User: What is the target, and what is its site like?

Model: It is a PTS EIIB type-3 domain-containing protein from Massilimicrobiota. The site spans helices and loops, mixing hydrophobic, polar and charged side chains.

User: Here are the sequences.

Target: MFNVIVCCTSGMSSNLLASKMNKLILSKNYHISLHVCGLYMLETGLKVKPDIILLTPYVKYARRKIERLYKDIPILDISMEEYGTMDVEEILDRIWKELSQK

Starting antibody Fv: VH: EVQLQQSGAELVRPGSSVKISCKGSGYDSDKVLMNWVKQRPGQGLEWIGQILPKYGVVNYNGKFKGKATLTADKSSSTAYMQLSSLTSEDSAVYFCASSYVDGPGELRFWGQGTSVTVSS VL: DIVLTQSPASLTVSLGQRATISCRASESVTFDDDVLLHWYQQKPGQPPKLLIYRGSNLESGIPARFSGSGSRTDFTLTINPVEADDVATYYCQQTFQEPPTFGGGTKLEIK

How should I read the results?

Model: All structures and binding outcomes here are computed, not measured. Numbering runs sequentially along each chain, and antibody residues are marked VH or VL. Each variant is compared with the working design, the best so far.

User: What do VH Asp30→Lys, Val57→Ile and Asp102→Glu do?

Model: The original residues only graze the target: Asp30 at Met80, Val57 at Tyr58, Tyr83 and Gly84, and Asp102 at Pro57 and Tyr61. The variant is predicted to bind better and becomes the working design.

VH Ile57 rests against target Tyr83 and Gly84, while VH Glu102 meets target Pro57 and forms a salt bridge with Lys60. VH Lys30 stays peripheral. Elsewhere, contacts with target Ser10 and Met12 appear and some with Met80 fade. Longer reach probably helps, but no change can be credited alone.

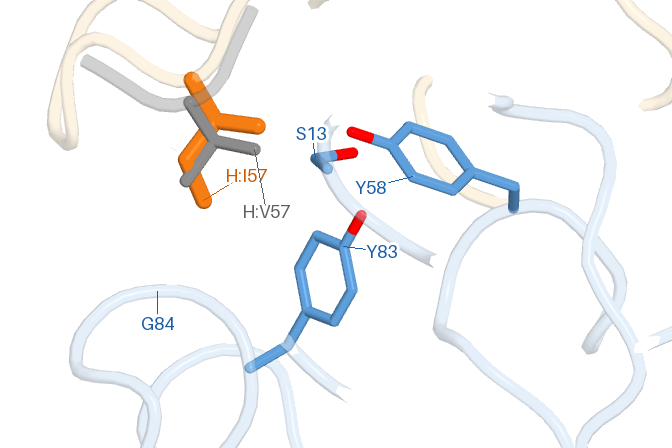
VH Val57→Ile, with the old side chain gray, the new one orange, and target Ser13, Tyr58, Tyr83 and Gly84 blue. Here and below, any dashes link polar atoms that lie close in one sampled model; the text goes by what most predictions agree on, which may be fewer bonds.

User: What about VH Leu33→Phe with Pro104→Met?

Model: VH Leu33 lies against target Tyr58, and VH Pro104 against target Tyr61. Predicted affinity is far lower, and no reliable arrangement of the complex emerges. The larger side chains may crowd these tyrosines, or CDR-H3 may need proline's rigidity.

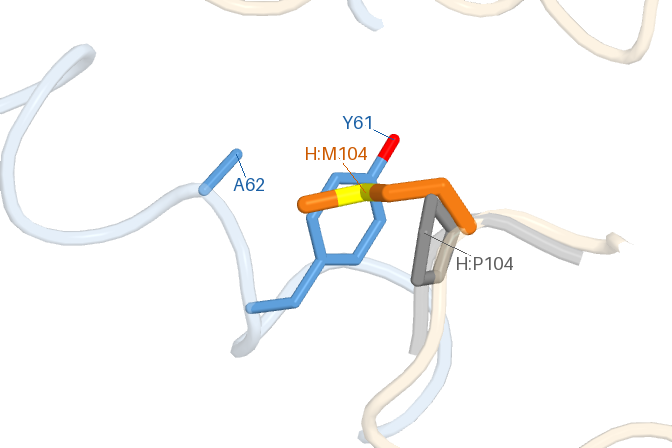
VH Pro104→Met, overlaid on the working design's pose, near target Tyr61 and Ala62.

User: And VH Pro104→Phe with VL Asp33→Thr?

Model: The proline touches target Tyr61, and the aspartate forms salt bridges with target Lys65 and Arg68. This pair comes out far behind in the prediction. Its placement is uncertain, but lost charge pairing or an altered loop could be responsible.

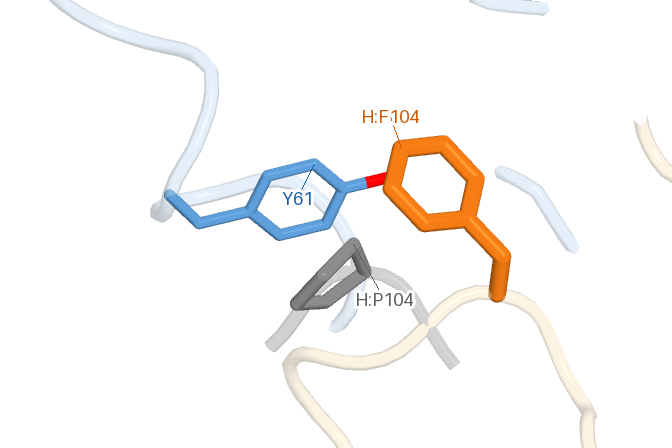
VH Pro104→Phe beside target Tyr61.

User: How do VH Tyr55→Ile and Val101→Ile fare?

Model: VH Tyr55 covers target Gly84, while VH Val101 sits among target Pro57, Tyr58 and Met80. Together the changes are expected to hurt badly. No dependable contacts can be read; perhaps the flat ring is missed, or the valine's niche has no spare room.

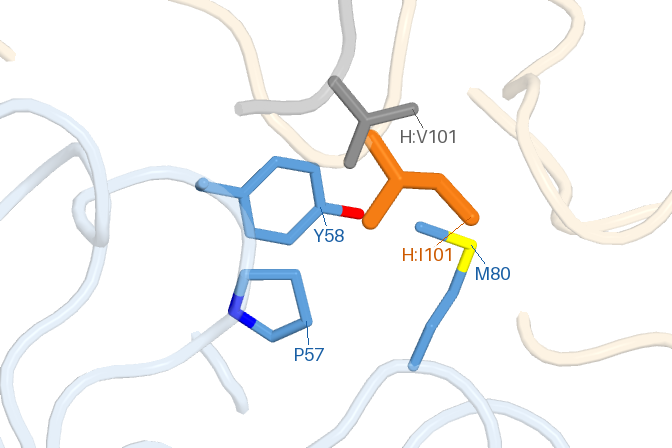
VH Val101→Ile among target Pro57, Tyr58 and Met80.

User: What happens with VH Gly103→Asp alone?

Model: This CDR-H3 glycine brushes target Tyr58 and Tyr61. The variant is predicted to bind far worse, with no settled position on the target. A side chain here may clash or disfavor a bend that glycine allows.

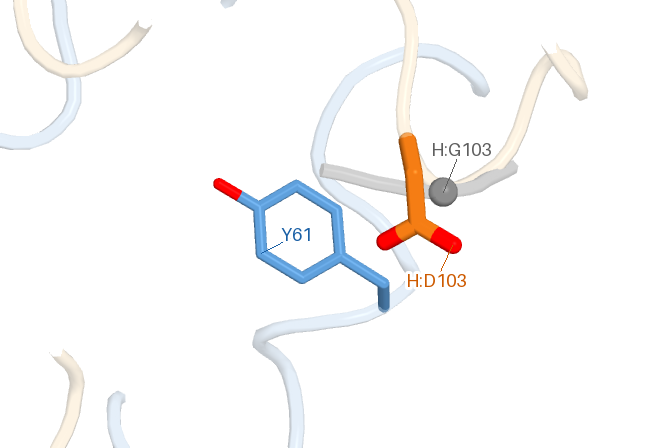
VH Gly103→Asp, overlaid on the working design's pose, beside target Tyr61.

User: And VL Phe31→Tyr?

Model: This CDR-L1 ring nestles among target Leu39, Glu43, Ala62, Lys65, Ile66 and Leu69, all in helices. Adding a hydroxyl is expected to hurt greatly. The resulting geometry is unclear, but this largely hydrophobic pocket probably accommodates a polar group poorly.

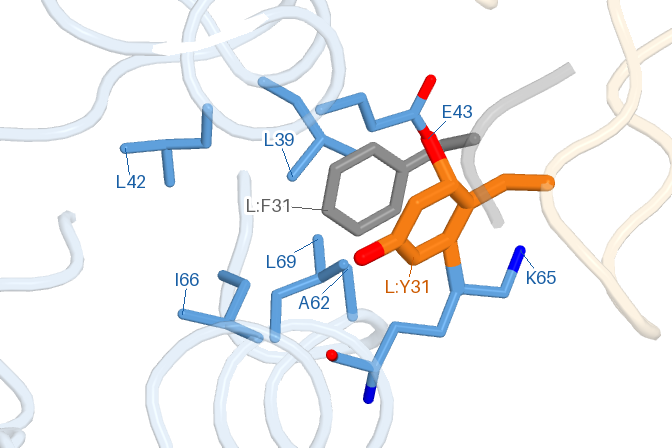
VL Phe31→Tyr amid target residues including Leu39, Glu43, Ile66 and Leu69.

User: What about VL Phe31→Glu?

Model: It replaces the same pocket-filling ring, and predicted affinity is much lower. There is no trustworthy pose, though burying a charge near target Glu43 would plausibly be costly. Both replacements suggest a preference for a nonpolar side chain.

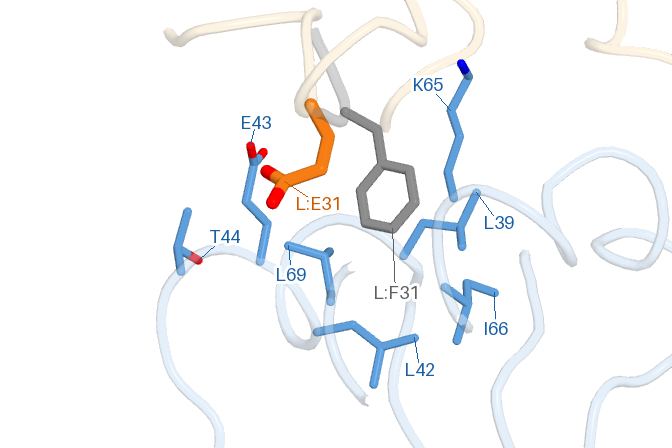
VL Phe31→Glu, overlaid on the working design's pose, near target Leu39, Glu43, Lys65 and Ile66.

User: How does VH Gly103→Leu do?

Model: The glycine lightly touches target Tyr58 and Tyr61. Leucine comes out far behind in the prediction and cannot be placed reliably. Since acidic and hydrophobic replacements fare alike, space or backbone freedom is the likelier constraint.

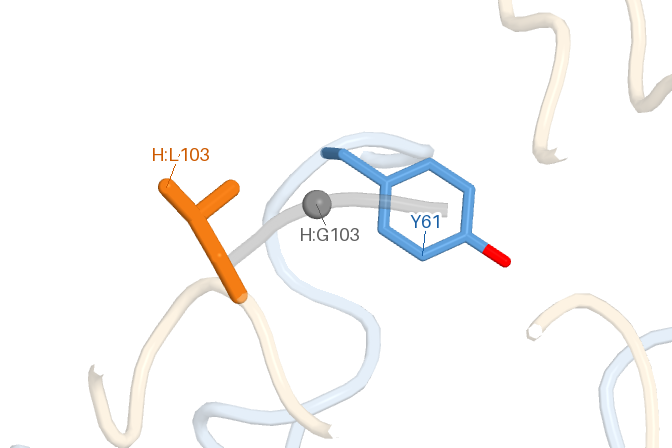
VH Gly103→Leu next to target Tyr61.

User: And VH Leu52→Gln with Ile57→Ser?

Model: In CDR-H2, the leucine skims target Met80 and the isoleucine leans on target Tyr83 and Gly84. The variant is predicted to bind much worse. Its interface is unresolved, but two polar replacements may strip hydrophobic cover from this patch.

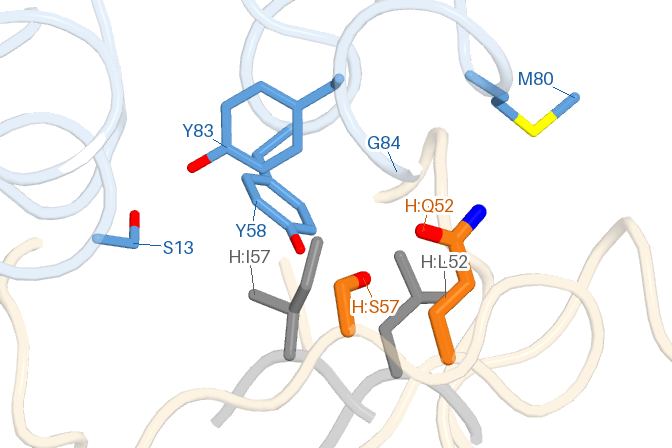
VH Leu52→Gln and Ile57→Ser near target Tyr58, Met80, Tyr83 and Gly84.

User: What does VL Thr95→Phe do?

Model: This CDR-L3 threonine has no consistent target contact. The change is expected to help and joins the working design. Phenylalanine makes no steady contact either, so contacts do not explain the gain.

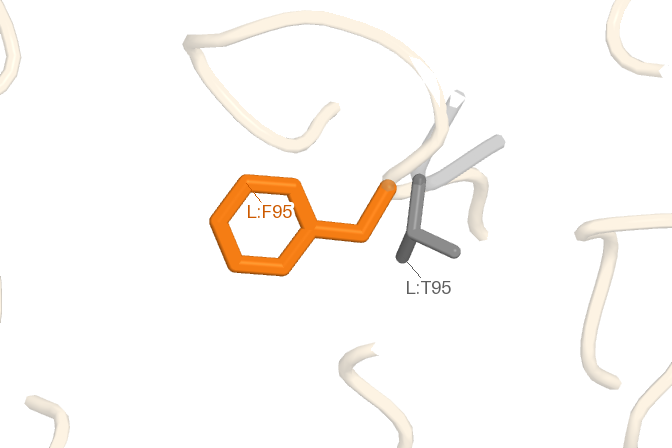
VL Thr95→Phe, with no target residue close enough to draw.

User: What about VH Val101→Phe and Pro104→Arg with VL Asp32→Gln?

Model: The valine touches target Pro57, Tyr58 and Met80, and the proline target Tyr61. VL Asp32 meets target Lys65, pairs with Arg68, and makes a backbone hydrogen bond to Glu43 despite their like charges. Predicted affinity is far lower, without a credible pose. Crowding, a lost salt bridge or positive charge near the target's lysines could each contribute.

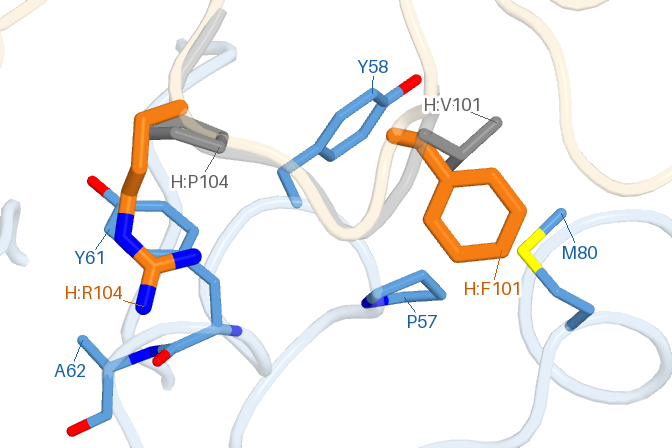
VH Val101→Phe and Pro104→Arg, overlaid on the working design's pose, near target Pro57, Tyr58, Tyr61 and Met80.

User: And VL Pro100→Leu?

Model: This CDR-L3 proline makes no lasting contact with the target. The variant comes out ahead in the prediction and is carried forward. Leucine makes none either, but VL Phe95 now reaches target Thr9, possibly because the loop settles differently.

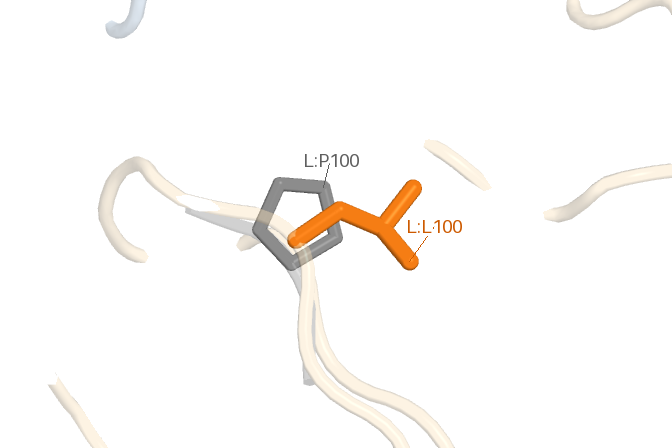
VL Pro100→Leu, with no target residue near enough to show.

User: How about VH Glu102→Asp with VL Asp34→Leu and Phe95→Thr?

Model: VH Glu102 engages target Pro57 and Lys60, VL Asp34 touches target Lys65, and VL Phe95 target Thr9. The variant is predicted to bind worse, so the working design stands.

VH Asp102 loses the salt bridge, VL Thr95 loses its contact, and VL Leu34 lies against target Tyr61 and Ala62. Elsewhere, a hydrogen bond to target Ser10 appears, while some packing on Tyr40, Pro57 and Tyr83 goes. Undoing two earlier changes probably contributes, and the leucine's own effect is unknown.

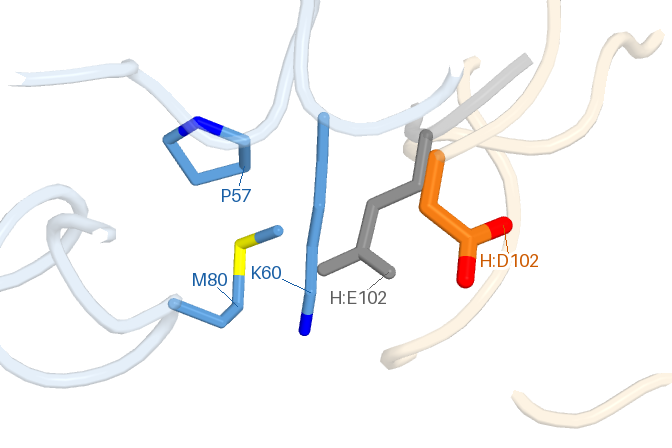
VH Glu102→Asp near target Pro57, Lys60 and Met80.

User: What do VH Leu33→Phe, Tyr55→Thr and Asn59→Phe do?

Model: The leucine contacts target Tyr58, and the tyrosine target Gly84 and Thr85. The asparagine touches target Ser10 and hydrogen-bonds to Ser13 and the backbone of Met12 and Ser13. The combination is expected to hurt severely, and its binding geometry is uncertain. Phenylalanine cannot supply those hydrogen bonds, though either other change could also be responsible.

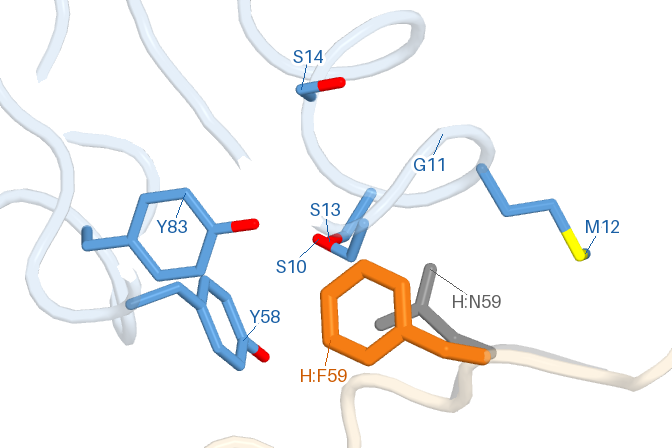
VH Asn59→Phe, overlaid on the working design's pose, near target Ser10, Met12 and Ser13.

User: And VH Leu52→Trp with Glu106→Tyr?

Model: The leucine only grazes target Met80, and the glutamate has no regular contact. Predicted affinity is higher, and both changes are kept.

VH Trp52 presses against target Pro57 and Met80, which VH Val101 releases, while VH Tyr106 gains no steady contact. VH Glu102 also reaches target Met80. VL Glu98 gains a hydrogen bond to target Ser10, and VH Asn59 loses one to target Met12. The broad indole plausibly fills the patch better, although its effect is not isolated.

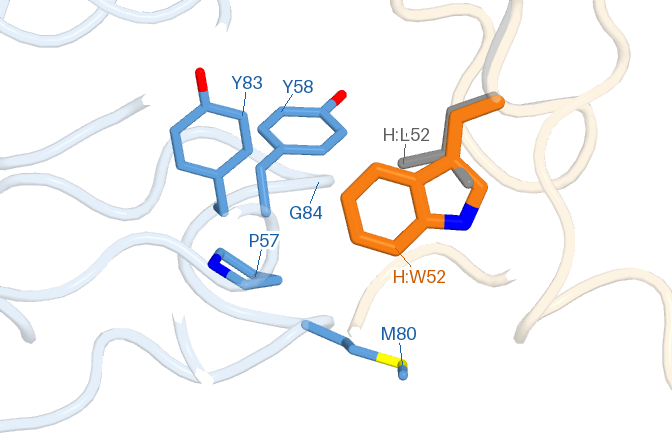
VH Leu52→Trp near target Pro57, Tyr58, Met80, Tyr83 and Gly84.

User: Which design is best overall?

Model: This working design, which is predicted to bind far better than the start. It carries VH Asp30→Lys, Leu52→Trp, Val57→Ile, Asp102→Glu and Glu106→Tyr, plus VL Thr95→Phe and Pro100→Leu.

Final sequence: VH: EVQLQQSGAELVRPGSSVKISCKGSGYDSKKVLMNWVKQRPGQGLEWIGQIWPKYGIVNYNGKFKGKATLTADKSSSTAYMQLSSLTSEDSAVYFCASSYVEGPGYLRFWGQGTSVTVSS VL: DIVLTQSPASLTVSLGQRATISCRASESVTFDDDVLLHWYQQKPGQPPKLLIYRGSNLESGIPARFSGSGSRTDFTLTINPVEADDVATYYCQQFFQEPLTFGGGTKLEIK

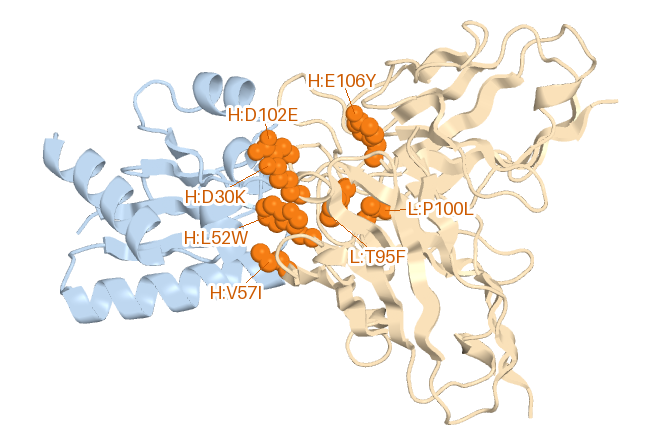
The whole final complex, with the target pale blue, the binder pale orange and changed side chains as orange spheres.

User: What does this target want from a binder?

Model: The predictions favor a nonpolar ring at VL 31 in the helical pocket, with acidic VL 32 and 33 facing target Lys65 and Arg68. They favor hydrophobic cover from VH Trp52, Tyr55 and Ile57 across target Pro57, Met80, Tyr83 and Gly84, and an acid at VH 102 long enough to reach target Lys60.

Compact VH Leu33, Val101 and Pro104 suit target Tyr58 and Tyr61, while VH Asn59 and VL Glu98 offer hydrogen bonds around target Ser10 to Ser13. VL Phe95 and Leu100 are each expected to help, perhaps indirectly.

The clearest things to avoid are polar groups at VL 31 and replacing VH Gly103. Extra bulk at VH 33, 101 or 104 and polar residues at VH 52 and 57 also look unfavorable, though that evidence, like much of the VH picture, comes from combined changes.